A tyrosine on one of the target's helices is the landmark of this site: a strand, a loop and a helix of the starting binder all meet at its ring. The target is a polymerase beta nucleotidyltransferase domain-containing protein from Bacillota, possibly just one domain of it, and the binder is an 88-residue miniprotein. Every structure and every verdict on binding here comes from computation, not experiment.

Target sequence: MLLEKILPVLERYNVHTCYLFGSRATGGAGPDSDVDLAVLFFPYDPTVHNLDLQVEMEAALSRTLHPLKVDLVFLQKEKITFRFEVISSGKVIYCRDHDERTDFEDIVVRDYLDFAPFLNRYYREMLEAIEGGEFFAE

Starting binder: GIIYVSDNMAREDYKDEDGNEIIEFTFRANLTDEDQVEMFESFINERIDEPAEKLKEQLEKHGYGDYELAEVFIDEEKQALIIRFKKQ

Structure prediction before any mutation:
Amino acid sequence: MLLEKILPVLERYNVHTCYLFGSRATGGAGPDSDVDLAVLFFPYDPTVHNLDLQVEMEAALSRTLHPLKVDLVFLQKEKITFRFEVISSGKVIYCRDHDERTDFEDIVVRDYLDFAPFLNRYYREMLEAIEGGEFFAE
Amino acid sequence: GIIYVSDNMAREDYKDEDGNEIIEFTFRANLTDEDQVEMFESFINERIDEPAEKLKEQLEKHGYGDYELAEVFIDEEKQALIIRFKKQ
């Protein structure tokens, strides 16, 4: 239903993948909740996939889904923590090629999860040194 | 003077520009990847209070109870957590 309405816009702008995220993806949404959409382009080119295009696409999607408000993001433009959140808890509602999408997602997951053990060890070692009085050894 | 706990963890005692006695603790992460830097900053900013509280406890235990927390921040150039205490 949602896809059927937005598909013409996704095709017009050569969107490769569209995720639904936020409250509508996680089950907390009311009938008036915003529609949070994240998109992938392959190839991604920030000189083409810029703020002007984003505003234009968001307006087109908002007209299609009126009176619902659409919040559109270009996922490849976002920080790694947000990219990981969207691919982990969002729902894929449109995808041109499964392998290209999962290749993108695999990189995000690897970069995020491979680094989390480092952060946890960094923090643990810091607290252990503090609690062990190592800065006060004589 | 400087106490090195490891290549990445140090304590430095010094006087600042205004003559205040400072004890500074540095916890380096030594990151160069932009995504790793962003994850580090997000991770530490959510957990910044506990290291400072535990350092205050250690300061009190070791006779530096007249030092109070002055600054806690991430040094973006070095990608390190910096915690400074100032003698009252």

That tyrosine is target Tyr122. The binder's first helix runs from target Lys79, Ile80 and Thr81, past Phe115, Leu119 and Tyr123, to Ile130 and Phe136, while its strands cover target Phe135. Each round makes replacements in the current lead, initially the starting binder, and is compared with it.

## Round 1

With Gln36 to Ile, Met39 to Ala and Pro51 to Ile, the design ranks lower. Met39 reaches target Ile80, Tyr112 and Phe115, whereas alanine keeps only Phe115. Ile36 still touches target Phe115, and Ile51 holds target Tyr123 and Met126 but loses Leu127. Removing methionine's long, nonpolar side chain is a plausible cost, though it is not tested alone.

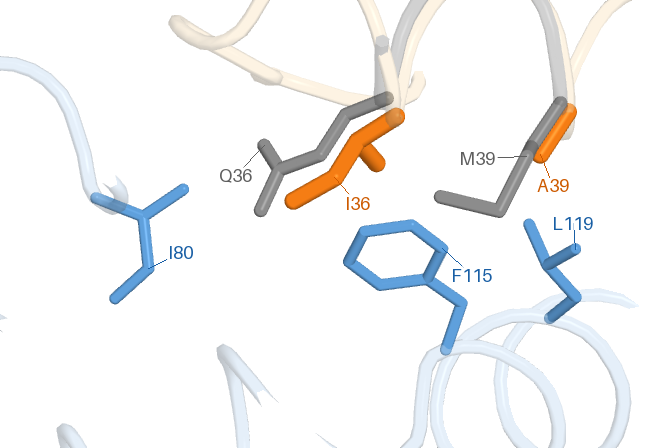
Met39 to Ala and Gln36 to Ile near target Ile80, Phe115 and Leu119, with the old binder laid onto the new pose (old side chains gray, new ones orange, target residues blue). Each close-up shows one of several predicted models, with close polar atoms joined by dashes; only those that persist from model to model count as bonds in the text.

## Round 2

Met9 to Phe and Glu38 to Ala leave the ranking about the same. On the second strand, Phe9 keeps target Ala129 and Phe135 and adds Tyr122, Glu125 and Met126. Ala38 gives up glutamate's hydrogen bond to target Thr81, while binder Asp35 gains one to the backbone of target Ile80. These changes may cancel, or each may matter little.

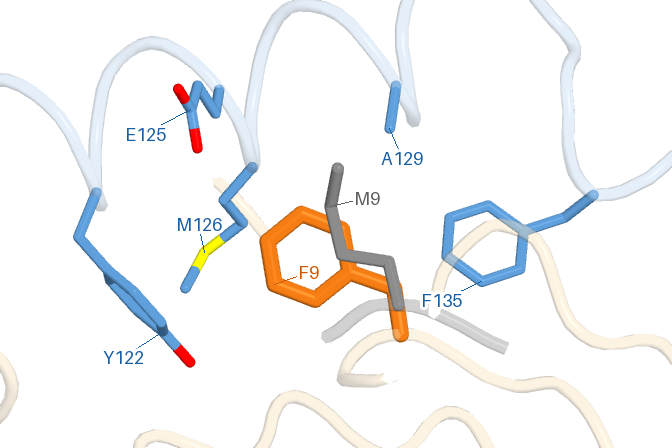
Met9 to Phe beside target Tyr122, Glu125, Met126, Ala129 and Phe135.

## Round 3

Phe25 to Met with Glu38 to Gln makes no real difference to the rank. Met25, on the third strand, keeps target Phe135 but loses Phe136. Gln38 trades the hydrogen bond with target Thr81 for one to the Ile80 backbone, so a neutral polar group also finds a partner here.

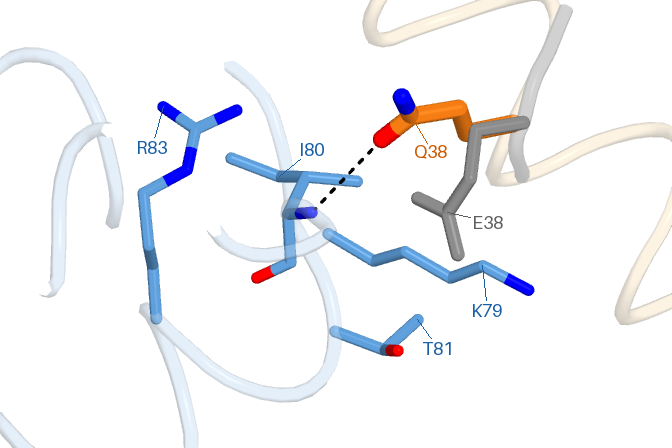
Glu38 to Gln with target Lys79, Ile80, Thr81 and Arg83.

## Round 4

Glu38 to Tyr, Phe43 to Tyr and Pro51 to Asn give a design less likely to bind, by the model. Tyr43 adds a hydrogen bond to target Asn120, but Tyr38 loses Thr81, and polar Asn51 only grazes the largely nonpolar patch where proline sits. The backbone of binder Phe27 also loses its hydrogen bond to target Tyr122. Together, the losses seem to outweigh the new bond.

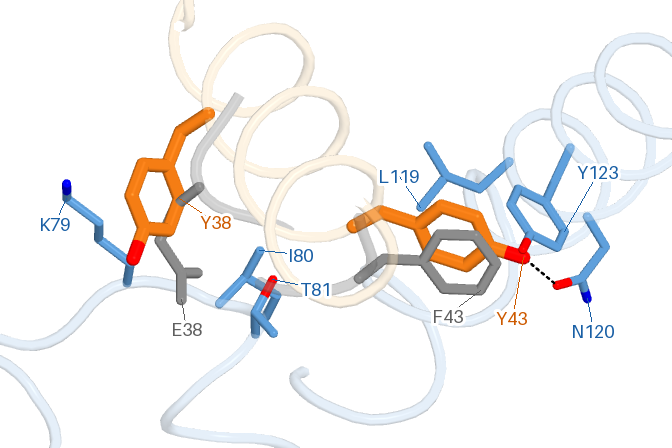
Phe43 to Tyr and Glu38 to Tyr among target Lys79, Ile80, Thr81, Leu119, Asn120 and Tyr123.

## Round 5

The combination of Gln36 to Ile, Glu38 to Ile and Ile44 to Tyr ranks lower. Position 36 loses target Phe115 and position 44 loses target Tyr122, neither finding a lasting substitute. Ile38 cannot make glutamate's hydrogen bond, and target Tyr122 now bonds to the backbone of binder Arg28 instead of Phe27. The new hydrophobic side chains end up making less contact than the old ones.

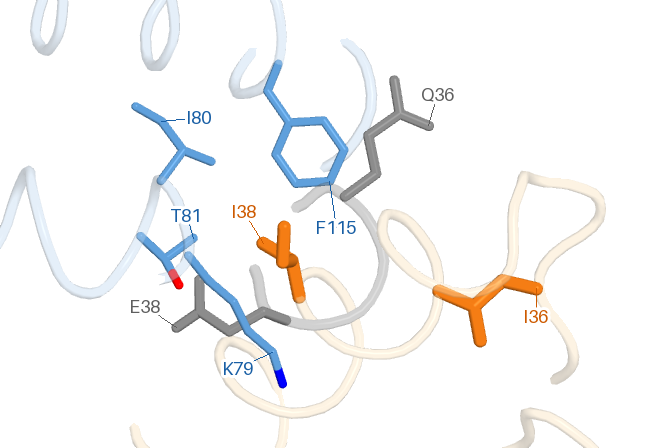
Glu38 to Ile and Gln36 to Ile near target Lys79, Ile80, Thr81 and Phe115.

## Round 6

After Val5 to Ile and Ala10 to Gly, the rank is essentially unchanged. Ile5, on the first strand, meets target Glu134 and Phe135 just as valine does. Position 10 only brushes target Phe135 either way, so adding or removing a carbon at this edge appears to matter little.

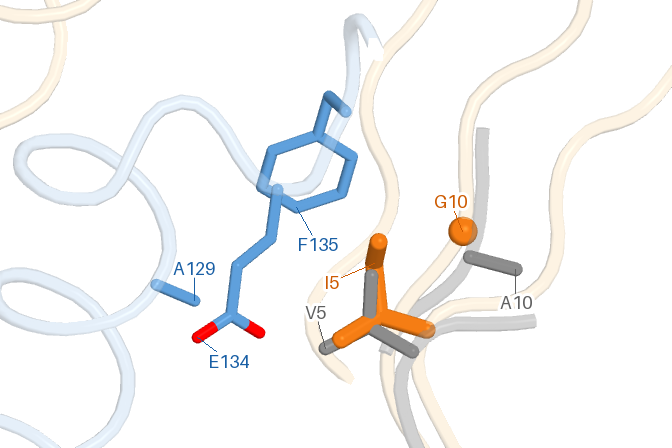
Val5 to Ile and Ala10 to Gly beside target Ala129, Glu134 and Phe135.

## Round 7

Ala10 to Val and Lys54 to Arg rank level with the current lead. Val10 stays at the fringe of target Phe135. On the helix, Arg54 preserves lysine's salt bridge with target Glu131, suggesting that either long, positively charged side chain serves.

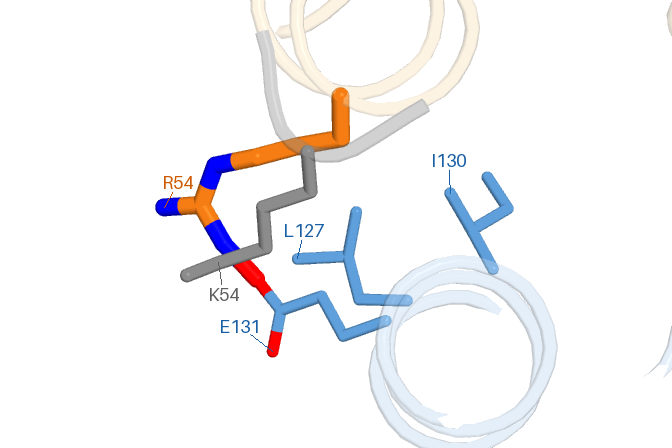
Lys54 to Arg with target Leu127, Ile130 and Glu131.

## Round 8

With Phe27 to Trp and Leu59 to Phe, the design is about as likely to bind, by the model. Trp27 keeps the backbone hydrogen bond to target Tyr122 and the contacts with Tyr122, Met126, Ile130 and Phe135. Phe59, like leucine, rests against target Phe136, which binder Arg11 no longer touches. The larger side chains fit but reach no new partners.

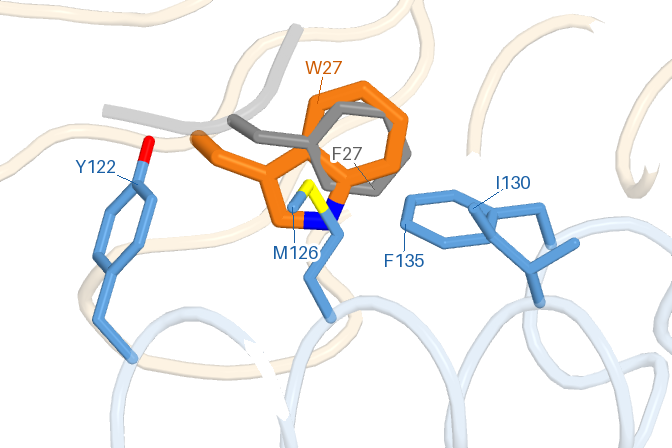
Phe27 to Trp among target Tyr122, Met126, Ile130 and Phe135.

## Round 9

Ala10 to Asp, Glu38 to Asp and Phe40 to Tyr produce a design that ranks higher. Asp38, a carbon shorter than glutamate, keeps the hydrogen bond to target Thr81, adds one to its backbone and touches Ile80. Tyr40 retains phenylalanine's contacts with target Leu119 and Tyr122 and adds a hydrogen bond to Tyr122. Asp10 remains peripheral.

Gaining polar bonds while keeping the existing packing is a likely explanation, although the credit cannot be divided. All three replacements carry forward into the current lead.

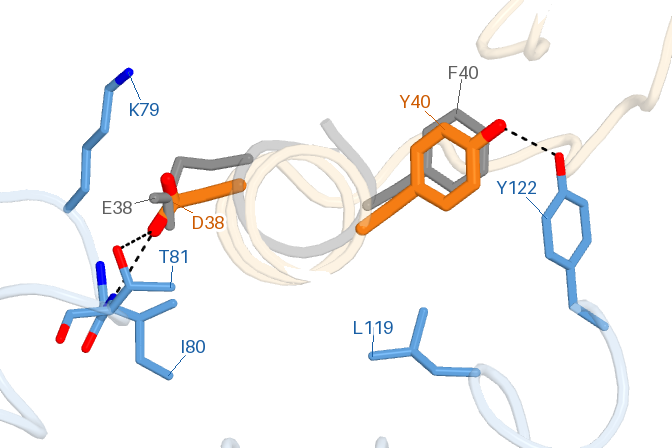
Glu38 to Asp and Phe40 to Tyr with target Lys79, Ile80, Thr81, Leu119 and Tyr122.

## Round 10

Arg11 to Met and Gln58 to Trp hardly move the ranking. Both give up hydrogen bonds to the target backbone, at Phe135 and Glu131 respectively. Trp58 shifts from target Ile130 toward Gly133 and stays against Phe136, which binder His62 and Tyr64 no longer reach. Extra contact from binder Met9 to target Glu125 and Met126 may compensate, or those bonds may be dispensable.

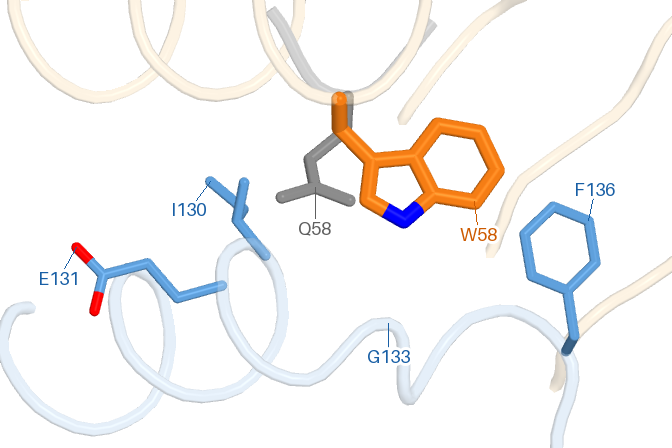
Gln58 to Trp beside target Ile130, Glu131, Gly133 and Phe136.

## Round 11

Ile3 to Asp, Ala29 to Tyr and Phe43 to Val rank below the current lead. Phe43 spans target Leu119 and Tyr123, but the shorter valine reaches only Leu119, a plausible source of the drop. Asp3 loses isoleucine's faint contact near target Phe135. In the loop, Tyr29 touches target Tyr122 as alanine does, while binder Phe27 stops resting against that residue.

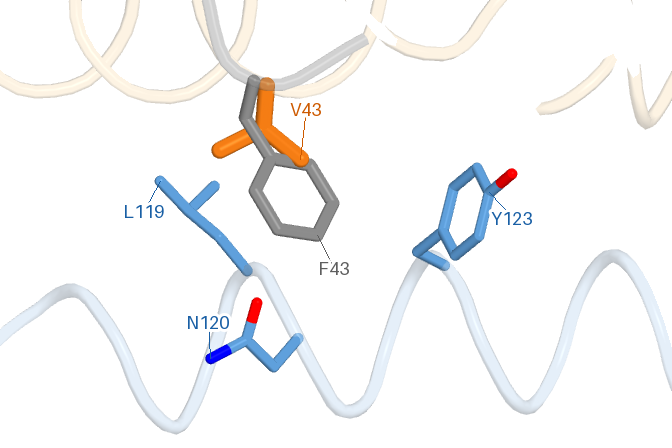
Phe43 to Val with target Leu119, Asn120 and Tyr123.

## Round 12

The rank holds steady with Ile44 to Leu and Pro51 to Met. Leu44 keeps target Tyr122, and Met51 keeps target Tyr123 and Met126 while losing Leu127. The backbone of binder Arg47 also loses its hydrogen bond to target Tyr123. Neither that bond nor the proline appears essential.

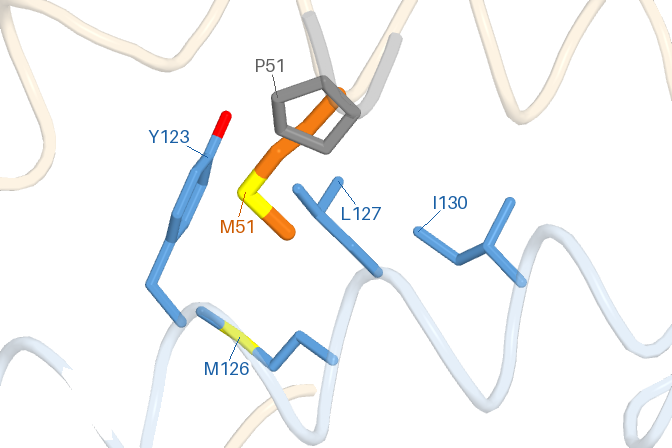
Pro51 to Met among target Tyr123, Met126, Leu127 and Ile130.

## Round 13

Ile3 to Leu plus Gln36 to Glu ranks about even with the current lead. Leu3 settles more fully against target Phe135, and Glu36 keeps glutamine's contact with target Phe115. Neither the closer fit nor the added charge brings an evident benefit.

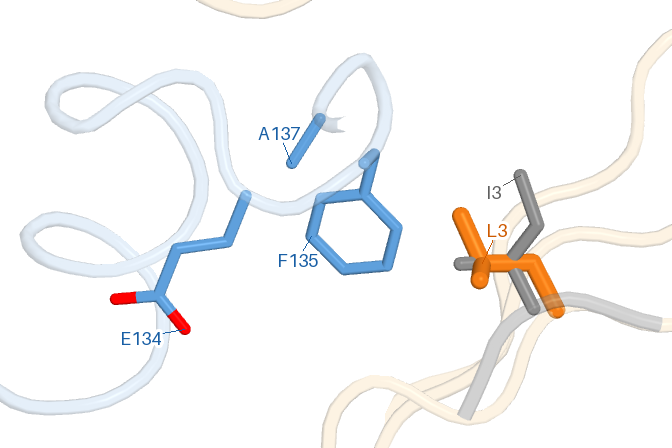
Ile3 to Leu near target Glu134, Phe135 and Ala137.

## Round 14

Arg28 to Ser, Leu55 to Gln and Leu81 to Ile make the design far less likely to bind, by the model. No reliable complex emerges, so the new contacts are unknown. In the current lead, Arg28 only skims target Tyr122, while binder Leu55 and Leu81 meet target Ile130 and Met126. Polar glutamine in that hydrophobic cluster is a suspect, as is a change of shape at binder position 81.

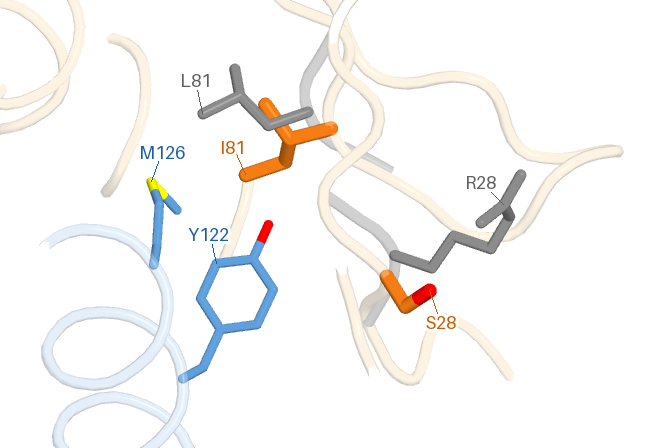
Leu81 to Ile and Arg28 to Ser near target Tyr122 and Met126, with the variant laid onto the earlier design's pose.

## Round 15

With Asp38 to Ala and Lys54 to Pro, the design ranks far lower. Its placement on the target is uncertain. The replacements remove the side chains that hydrogen-bond to target Thr81 and form the salt bridge with target Glu131, and proline can disrupt a helix. Since alanine at 38 is tolerated in round 2, in a different background, the proline is the stronger suspect.

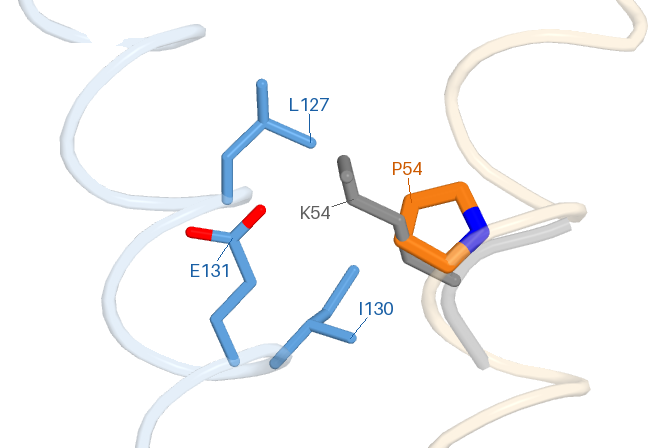
Lys54 to Pro near target Leu127, Ile130 and Glu131, with the variant laid onto the earlier design's pose.

## Round 16

Tyr40 to Lys, Glu50 to Val and Gln58 to Phe rank far below the current lead. No trustworthy binding arrangement is predicted. Lysine puts a charge where a ring lies against target Leu119 and Tyr122, and valine cannot make Glu50's hydrogen bond to target Tyr123. Phe58 also lacks glutamine's bonding group, but the tolerance of tryptophan there in round 10 points more toward the other two replacements.

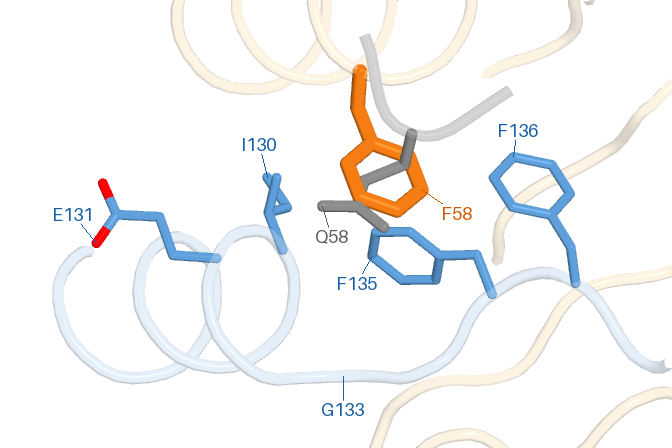
Gln58 to Phe with target Ile130, Glu131, Gly133, Phe135 and Phe136.

## Round 17

Leu31 to Phe and His62 to Tyr leave the design no more or less likely to bind, by the model. Phe31, in the loop, keeps target Phe115 but loses Phe118. Tyr62 takes over histidine's contact with target Phe136. Binder Gln58 loses its bond to the target Glu131 backbone, again without an apparent penalty.

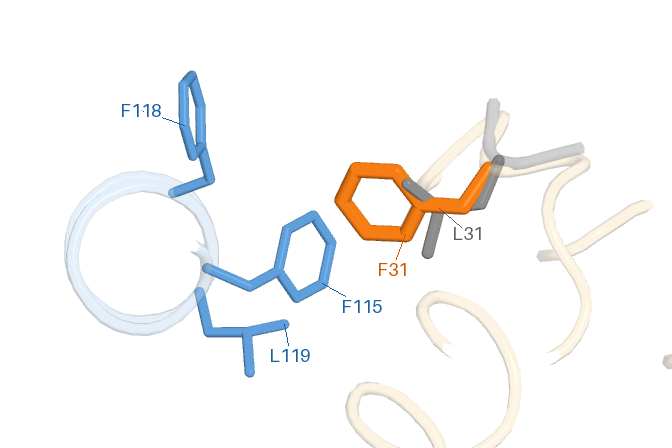
Leu31 to Phe beside target Phe115, Phe118 and Leu119.

## Round 18

With Ala29 to Tyr and Pro51 to Val, the design ranks higher. Tyr29 lies against target Tyr122, and Val51 keeps target Tyr123 and Met126 while losing Leu127. Binder Asp35 gains a hydrogen bond to the target Ile80 backbone. Binder Ile44 moves from target Tyr122 to Tyr123, Phe27 stops leaning on Tyr122, and Arg47 loses its backbone bond to Tyr123.

These contacts do not clearly explain the gain. Removing a helix proline might help, but other replacements at 51 appear in level or lower-ranking designs, and Tyr29 also appears in the lower-ranking round 11. Both replacements carry forward.

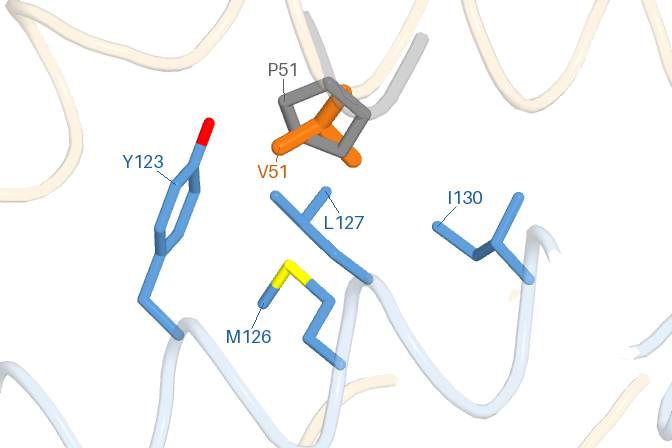
Pro51 to Val among target Tyr123, Met126, Leu127 and Ile130.

## What the predictions favor

The round 18 design is the best overall and ranks far higher than the start, with a confidently predicted interface. It carries Ala10 to Asp, Ala29 to Tyr, Glu38 to Asp, Phe40 to Tyr and Pro51 to Val.

Final binder: GIIYVSDNMDREDYKDEDGNEIIEFTFRYNLTDEDQVDMYESFINERIDEVAEKLKEQLEKHGYGDYELAEVFIDEEKQALIIRFKKQ

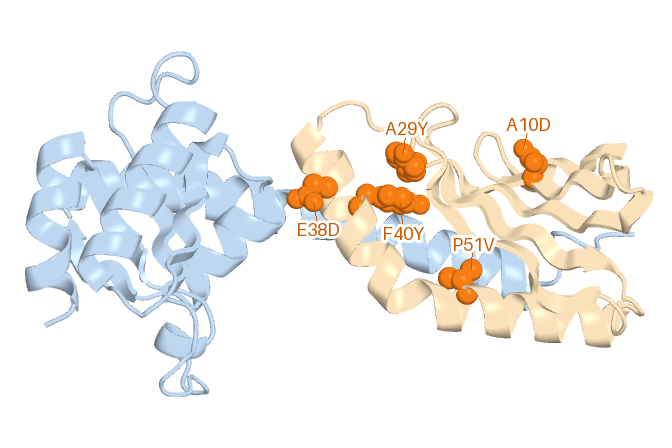
The whole final complex, with the target pale blue, the binder pale orange and side chains that differ from the start as orange spheres.

The predictions favor a continuous hydrophobic face along the target's helices. Binder Met39 supplies a long side chain for target Ile80, Tyr112 and Phe115, and Phe43 supplies a ring spanning target Leu119 and Tyr123. Binder Val51, Leu55 and Leu81 give nonpolar cover to target Met126 and Ile130. Around target Tyr122, the preferred arrangement has tyrosines at binder positions 29 and 40, plus an aromatic residue at 27 whose backbone accepts a hydrogen bond. Target Phe135 and Phe136 tolerate varied neighbors, and extra bulk there brings no clear gain.

The favored polar groups are binder Asp35 facing target Arg83, Asp38 bonding to target Ile80 and Thr81, Glu50 bonding to target Tyr123, and lysine or arginine at 54 facing target Glu131.

Because every round changes several residues, the cautions are inferences. The predictions argue against shrinking binder positions 39 or 43, putting bulky hydrophobic groups at 38, placing a charge at 40 or polar side chains at 51 and 55, and introducing proline at 54.